User: The target is a ribosomal L7Ae/L30e/S12e/Gadd45 family protein from Bacillota.

Target sequence: MKDKVLNYLGLAARGRLLVSGYNTCVFMIDKRKVRLLVIAEDLSENSIKKITGIAERKNVPYRIYGSMRELSHMTGKTDSGIFGVTDENLAKVISEKIDHRES

Starting nanobody, numbered sequentially: QVQLQESGGGLVQPGGSLRLSCAASGSISSNYIMGWYRQTPGNQRELVATIFSSGFKRYADSLKGRFTISRENAENTVYLQMNSLKPEDTAIYYCKYKVSYSPGSPGAYWGQGTQVTVSS

The two are predicted to dock like this:
Amino acid sequence: MKDKVLNYLGLAARGRLLVSGYNTCVFMIDKRKVRLLVIAEDLSENSIKKITGIAERKNVPYRIYGSMRELSHMTGKTDSGIFGVTDENLAKVISEKIDHRES
Amino acid sequence: QVQLQESGGGLVQPGGSLRLSCAASGSISSNYIMGWYRQTPGNQRELVATIFSSGFKRYADSLKGRFTISRENAENTVYLQMNSLKPEDTAIYYCKYKVSYSPGSPGAYWGQGTQVTVSS
């Protein structure tokens, strides 16, 4: 297992610090509980446009990272390419790992 | 800051080929999406092709099989190979570089555009 980002997302999921799915993430963004969105690279263009537009309007950081298959496997969340990290510290660590991956 | 330098546009006959290049320089993230969009007068920019730093590629459905996006791993340069060009491909082609979004930072950078004209 060489991908630390996926490992941290799995940790967030097991700790109940991760929400998944478009509707759930939008709901939690409105409640100001999402510290970072992680969005699968292979979502449809329309889906990416919709969720990133919402995130930008609400000033929620996001990263587009990984495939739906990889993210679903590591987090145990099926049927989703959109994930919300609700813990500030994990969000910061995940963001940093994504931003400096494979340096 | 990121600077994008596009090249390779021009005039070509129908059925011809062009190769567009976009070199990104500056503070380049290890997690990025680069790609090409095109625009005709009076219309919004439309996706042509994108490539992620992971190597994942996406194409507009109508262009698959004729256009190929690729990159040079060491140079932060993406290429768009356009084959079997048609008059309807005439447009300004823009390179786009998108990074992770954080409030207070630009989410995307656009090149100045390069004209592609396909005319008999």

Advisor: All structures and binding outcomes here are computational estimates, not measurements.

User: Trial 1 gives the binder p.Ser30Gly and p.Ser100Gln. Is it predicted to outperform the start?

Advisor: Yes, it is. In CDR3, Gln100 trades serine's hydrogen bond to target Arg63 for one to the Ile64 backbone, and its longer side chain lies against both strand residues. In CDR1, Gly30 loses serine's bonds to the target's Asp99 and Arg101 backbones. Neither substitution can be credited alone. Both enter the parent sequence, the best design so far.

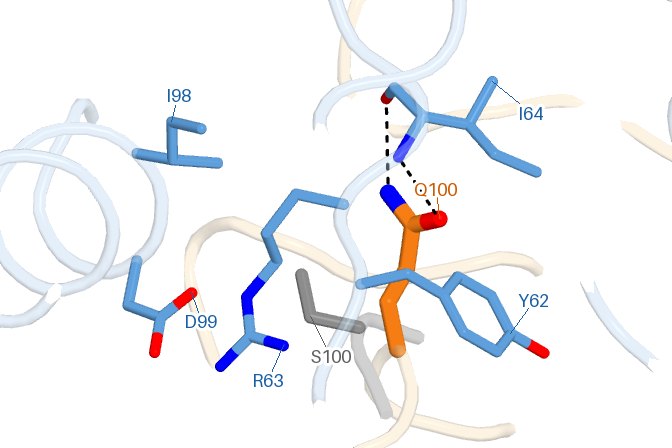
Close-up of p.Ser100Gln with target Arg63 and Ile64, showing the old side chain gray, the new orange and target residues blue. The close-ups each come from a single predicted structure, whose polar contacts are dashed; the description keeps to bonds found in a majority of the models.

User: Which way do p.Ser29Gly, p.Gly30Thr and p.Asn31Thr shift predicted affinity?

Advisor: Downward. Binder Thr30 bonds to the backbone of target Arg101, but Thr31 loses asparagine's hydrogen bond to target Asp99 and most of its contact with Ile98. That loss may outweigh the gains here and elsewhere.

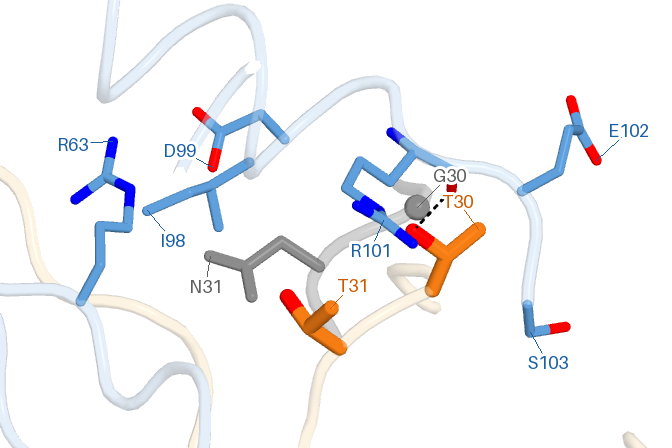
Substitutions p.Gly30Thr and p.Asn31Thr with target Ile98, Asp99 and Arg101.

User: Do p.Tyr101Trp and p.Ser102Pro improve binding?

Advisor: No, predicted binding is far worse. Binder Tyr101 pairs backbones with target Tyr62, and Ser102 bonds to target Arg63. The variant has no reliable placement, so disruption by tryptophan's bulk or proline's rigidity is only a guess.

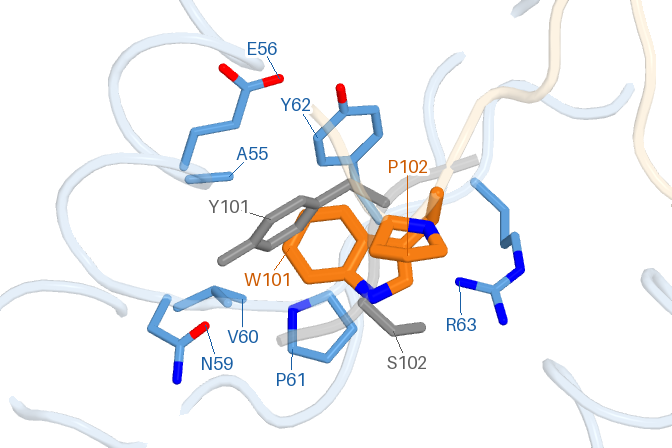
Substitutions p.Tyr101Trp and p.Ser102Pro with target Tyr62 and Arg63.

User: Are p.Asn31Leu, p.Phe52Ile and p.Pro103Gly favourable together?

Advisor: No, the prediction is strongly unfavourable. The original residues, one per CDR, touch target Ile98 and Asp99, Ile64, and Asn59 and Pro61, respectively. Without a trustworthy model of the variant, the cause stays unclear.

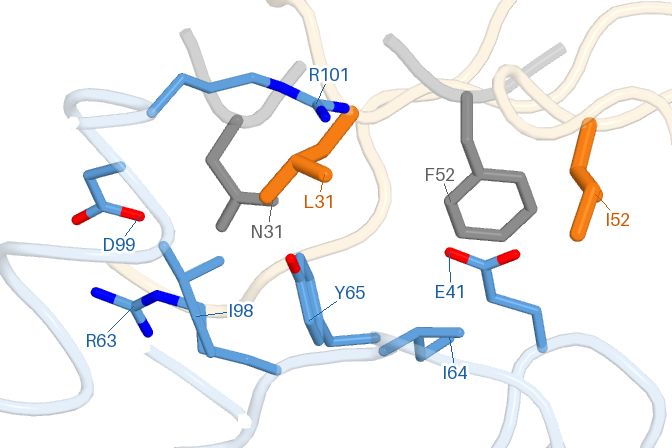
Substitutions p.Asn31Leu and p.Phe52Ile with target Ile64, Ile98 and Asp99.

User: True or false: the p.Tyr101Arg variant binds less tightly than the parent sequence.

Advisor: False; it is predicted to bind more tightly, and is kept. Tyrosine lies along target Glu56 and Asn59 through Tyr62. Arginine instead forms a salt bridge with target Asp99, which may offset the like charge of target Arg63 beside it. The binder shifts: its Ser102 takes over the backbone pairing with target Tyr62, and its Asn31 bonds to the backbone of target Ile64.

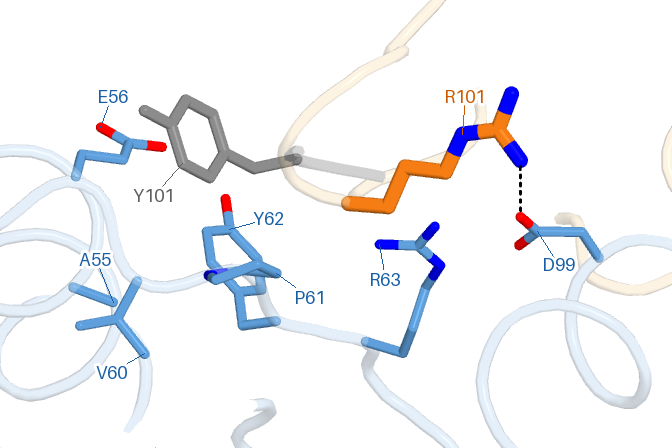
Substitution p.Tyr101Arg with target Tyr62, Arg63 and Asp99.

User: Does a variant with p.Ser102Arg and p.Gly107Ala outperform this parent sequence?

Advisor: No, it is predicted to underperform badly. Binder Ser102 sits against the target strand, while Gly107 makes no lasting contact. Either larger residue might distort CDR3, but the modelled complex is too uncertain to tell.

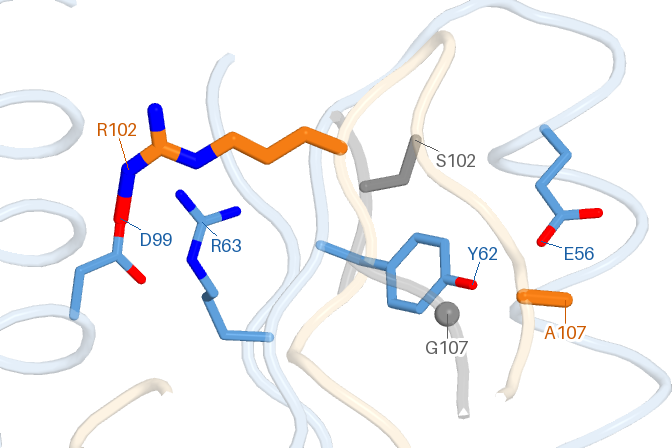
Substitutions p.Ser102Arg and p.Gly107Ala with target Tyr62 and Arg63.

User: Predict how p.Ser29Asn, p.Phe52Arg and p.Ser102Arg shift affinity.

Advisor: Downward; predicted affinity drops. Binder Asn29 settles against target Asp99, and Arg52 retains phenylalanine's contacts with target Glu41 and Ile64. Binder Arg102 moves onto target Pro61, passing the Tyr62 backbone pairing to binder Arg101. This slippage may be costly, though the trial doesn't isolate it.

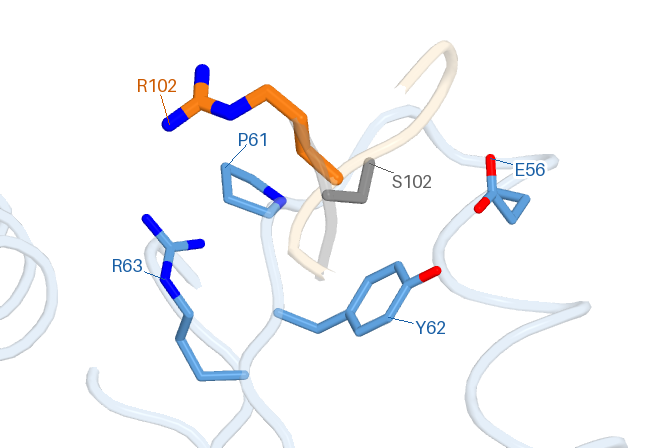
Substitution p.Ser102Arg with target Pro61 and Tyr62.

User: Do p.Ser29Asp, p.Arg101Ala and p.Ser102Glu improve binding?

Advisor: No, they make computed binding much worse, and no dependable pose emerges. Alanine cannot keep the salt bridge to target Asp99, and that acid might also repel the added negative charges.

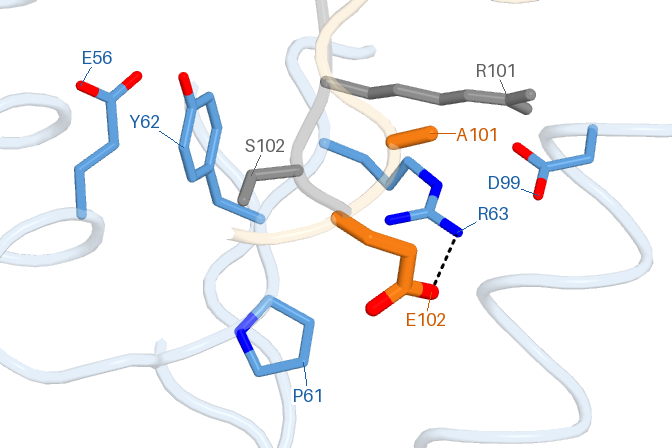
Substitutions p.Arg101Ala and p.Ser102Glu with target Tyr62, Arg63 and Asp99.

User: Is p.Pro103Gly favourable on its own?

Advisor: No, it is predicted to be unfavourable. Binder Pro103 rests on target Pro61, whereas glycine only grazes target Glu56. Removing the ring plausibly costs both nonpolar contact and loop stiffness.

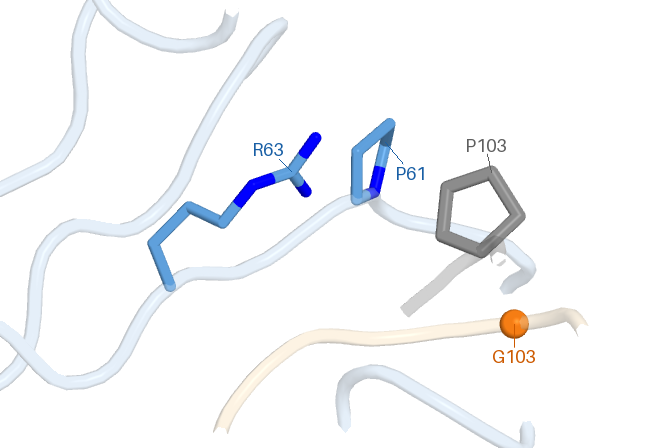
Substitution p.Pro103Gly with target Pro61 and Arg63.

User: True or false: p.Ser29Ala, p.Asn31Ser and p.Arg58Lys together weaken binding.

Advisor: True, and the predicted loss is large. In the parent sequence, Asn31 bonds to the target backbone at Ile64, and Arg58 does so at Glu41 and Leu43. Shorter serine and lysine, which lacks arginine's forked tip, may miss those bonds, but the variant cannot be placed reliably.

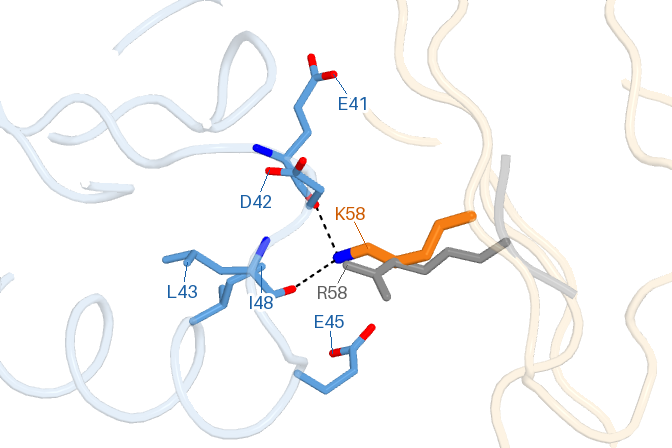
Substitution p.Arg58Lys with target Glu41, Leu43 and Glu45.

User: Does p.Ser29Asn alone outperform the parent sequence?

Advisor: No, its predicted binding is far weaker. Serine only brushes target Asp99, while asparagine gains a hydrogen bond to that residue's backbone. The contacts don't explain the drop.

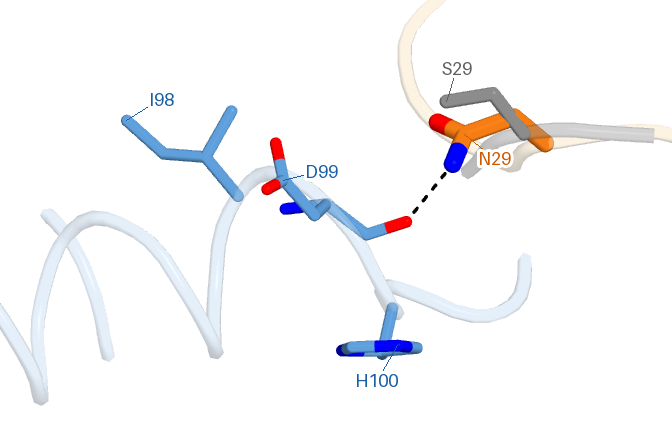
Substitution p.Ser29Asn with target Ile98, Asp99 and His100.

User: Which way do p.Ser29Asn, p.Phe52Arg and p.Ser105Asp move affinity?

Advisor: Upward, by prediction, so all three join the parent sequence. In CDR2, Arg52 preserves phenylalanine's packing and adds a salt bridge to target Glu41 and a hydrogen bond to the Ile64 backbone. Binder Asn29 leans on target Asp99, Asp105 finds no steady partner, and the binder's Ile28 backbone gains a bond to target Arg101. The first two substitutions fare worse alongside p.Ser102Arg, so context appears to matter.

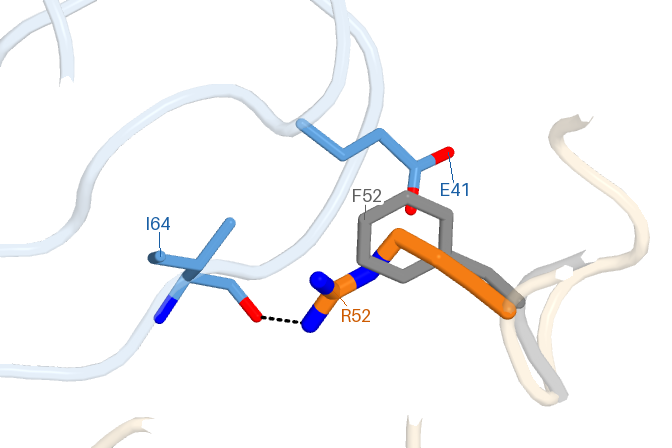
Substitution p.Phe52Arg with target Glu41 and Ile64.

User: Does p.Arg52Ser improve binding?

Advisor: No, modelled binding becomes far worse. Serine hydrogen-bonds to target Glu41 but loses the salt bridge and both kinds of contact with Ile64. This single substitution suggests that arginine's charge and reach matter here.

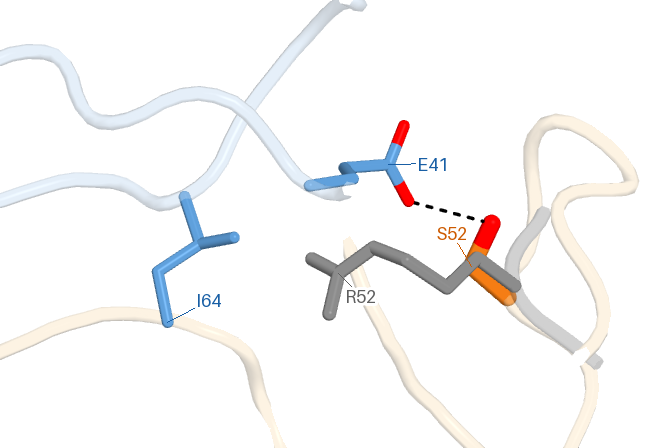
Substitution p.Arg52Ser with target Glu41 and Ile64.

User: Is p.Arg101Leu a favourable change in the binder?

Advisor: No, it is computed to be unfavourable. Leucine still lies against target Arg63 and removes the like-charge pairing, but gives up the Asp99 salt bridge. Binder Arg52 also loses its polar contacts. The positive charge seems worth more than the repulsion it brings.

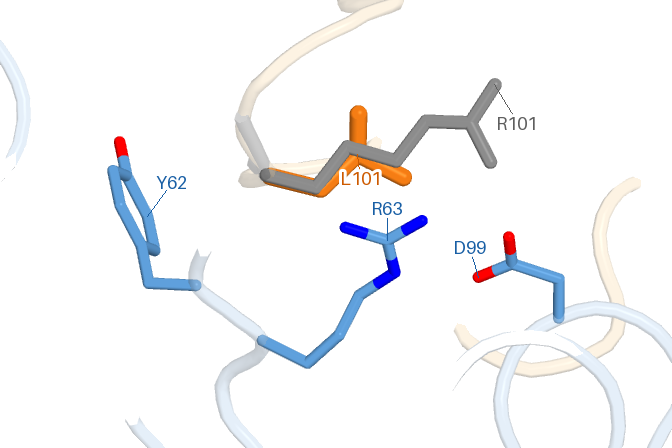
Substitution p.Arg101Leu with target Arg63 and Asp99.

User: True or false: the p.Arg58Asp variant binds less tightly.

Advisor: True; it is expected to bind far less tightly. Binder Arg58 grips the target's loop backbone at Glu41 and Leu43 and forms a salt bridge with Glu45 on the adjoining helix. Aspartate cannot donate those hydrogen bonds and probably repels this acidic patch, though no credible pose shows it.

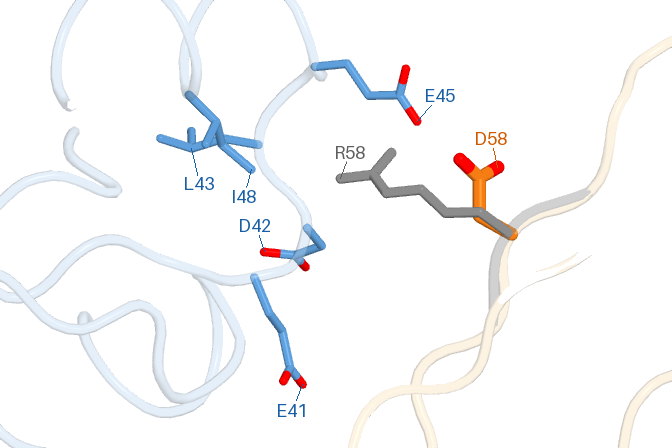
Substitution p.Arg58Asp, laid onto the earlier design's pose, with target Glu41, Leu43 and Glu45.

User: Does the p.Gly30Tyr variant outperform the parent sequence?

Advisor: No, it underperforms in the prediction. Binder Gly30 bonds backbone to backbone with target Asp99 and His100. Tyrosine instead rests on target Arg101, and binder Arg52 loses its polar contacts. Glycine's small size may permit the closer backbone approach.

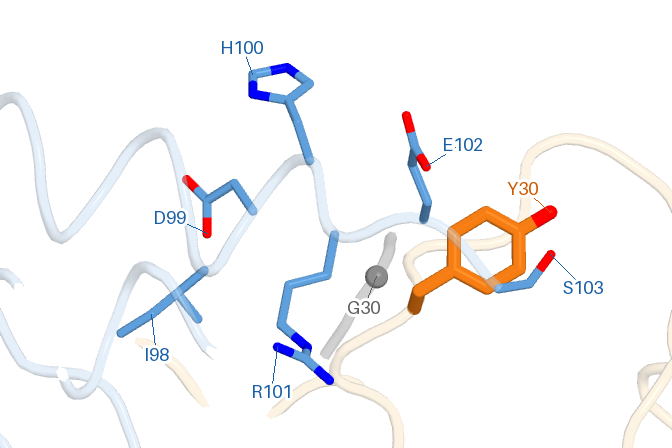
Substitution p.Gly30Tyr with target Asp99, His100 and Arg101.

User: Predict the direction of the affinity change with p.Gly26Phe and p.Ile28Asn.

Advisor: Predicted affinity falls steeply. Binder Ile28 holds target Arg101 through packing and a backbone hydrogen bond, while Gly26 skims it. Neither replacement keeps steady contact, and the binder shifts, losing its Arg52 bond to target Ile64. The two effects cannot be separated.

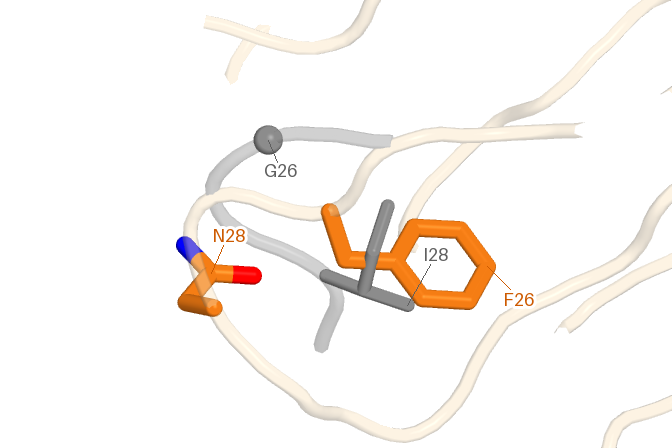
Substitutions p.Gly26Phe and p.Ile28Asn, with the old binder laid onto the new pose.

User: Do p.Ile28Met and p.Arg58Lys improve binding?

Advisor: No, predicted binding is much worse. Binder Met28 loses hold of target Arg101, and Lys58 merely grazes target Glu45, without arginine's salt bridge or backbone bonds. Preserving nonpolar character and charge apparently isn't enough when the shapes change.

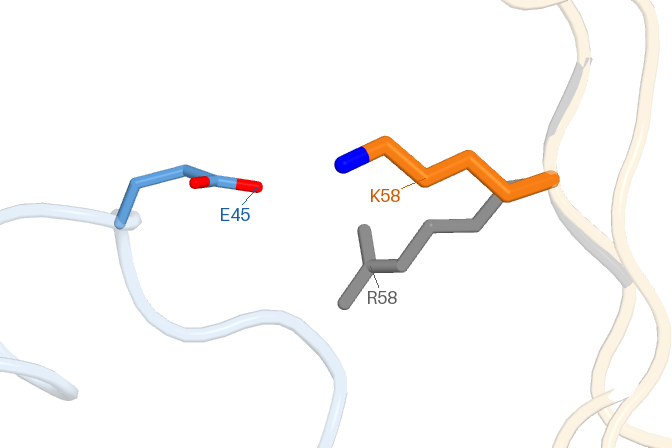
Substitution p.Arg58Lys with target Glu45, the old binder laid onto the new pose.

User: Are p.Gln100Phe and p.Ser102Met favourable?

Advisor: No, they are modelled as highly unfavourable. Phenylalanine retains glutamine's packing against target Tyr62 and Ile64, but methionine exchanges serine's backbone bonds to target Tyr62 and Arg63 for contact with Pro61. Arginine at binder position 102 behaves similarly, hinting that long side chains fit poorly, although neither is tested alone.

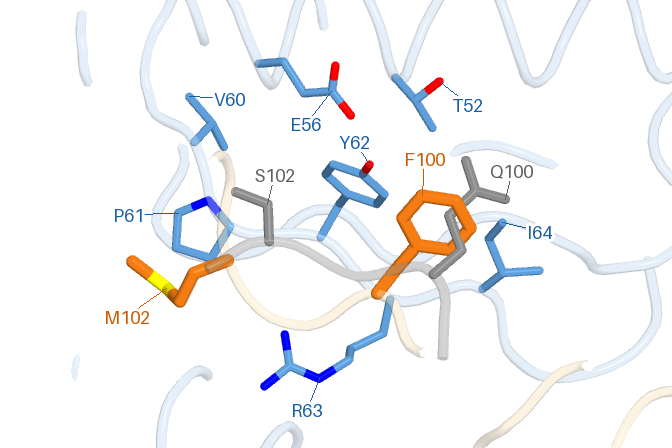
Substitutions p.Gln100Phe and p.Ser102Met with target Pro61, Tyr62 and Ile64.

User: Which design is best overall?

Advisor: The one carrying p.Ser29Asn, p.Ser30Gly, p.Phe52Arg, p.Ser100Gln, p.Tyr101Arg and p.Ser105Asp. Its interface is modelled confidently, and it is predicted to bind far better than the start.

Final sequence: QVQLQESGGGLVQPGGSLRLSCAASGSINGNYIMGWYRQTPGNQRELVATIRSSGFKRYADSLKGRFTISRENAENTVYLQMNSLKPEDTAIYYCKYKVQRSPGDPGAYWGQGTQVTVSS

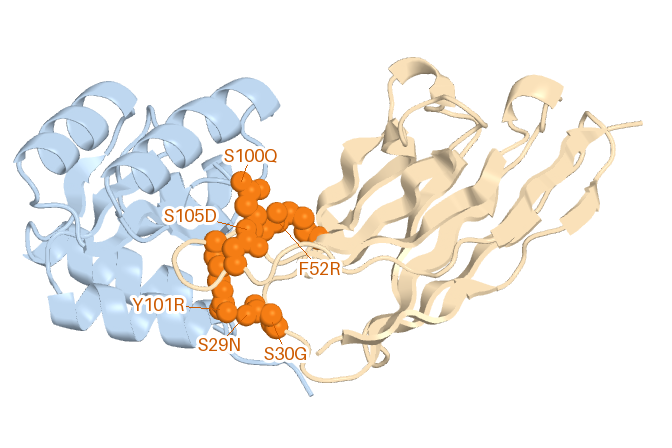
The whole final complex, with the target pale blue, the binder pale orange and side chains that differ from the start as orange spheres.

User: What does this target want from a binder?

Advisor: The predictions favour arginines facing its acids: binder Arg52 at target Glu41 and Ile64, Arg58 at target Glu45 and the preceding loop, and binder Arg101 at target Asp99. Along the target's stretch from Pro61 to Ile64, they favour a CDR3 with Gln100 for packing, small Ser102 for backbone pairing and rigid Pro103. Against target Ile98 to Arg101, they favour a CDR1 with branched Ile28, tiny Gly30 and polar Asn31, though the evidence for binder positions 28, 31, 100 and 102 comes only from combined substitutions.

They argue against replacing those arginines, adding bulk at binder positions 30 or 102, or putting glycine at 103. An extra hydrogen bond is no guarantee either: p.Ser29Asn alone gains one while predicted binding falls sharply.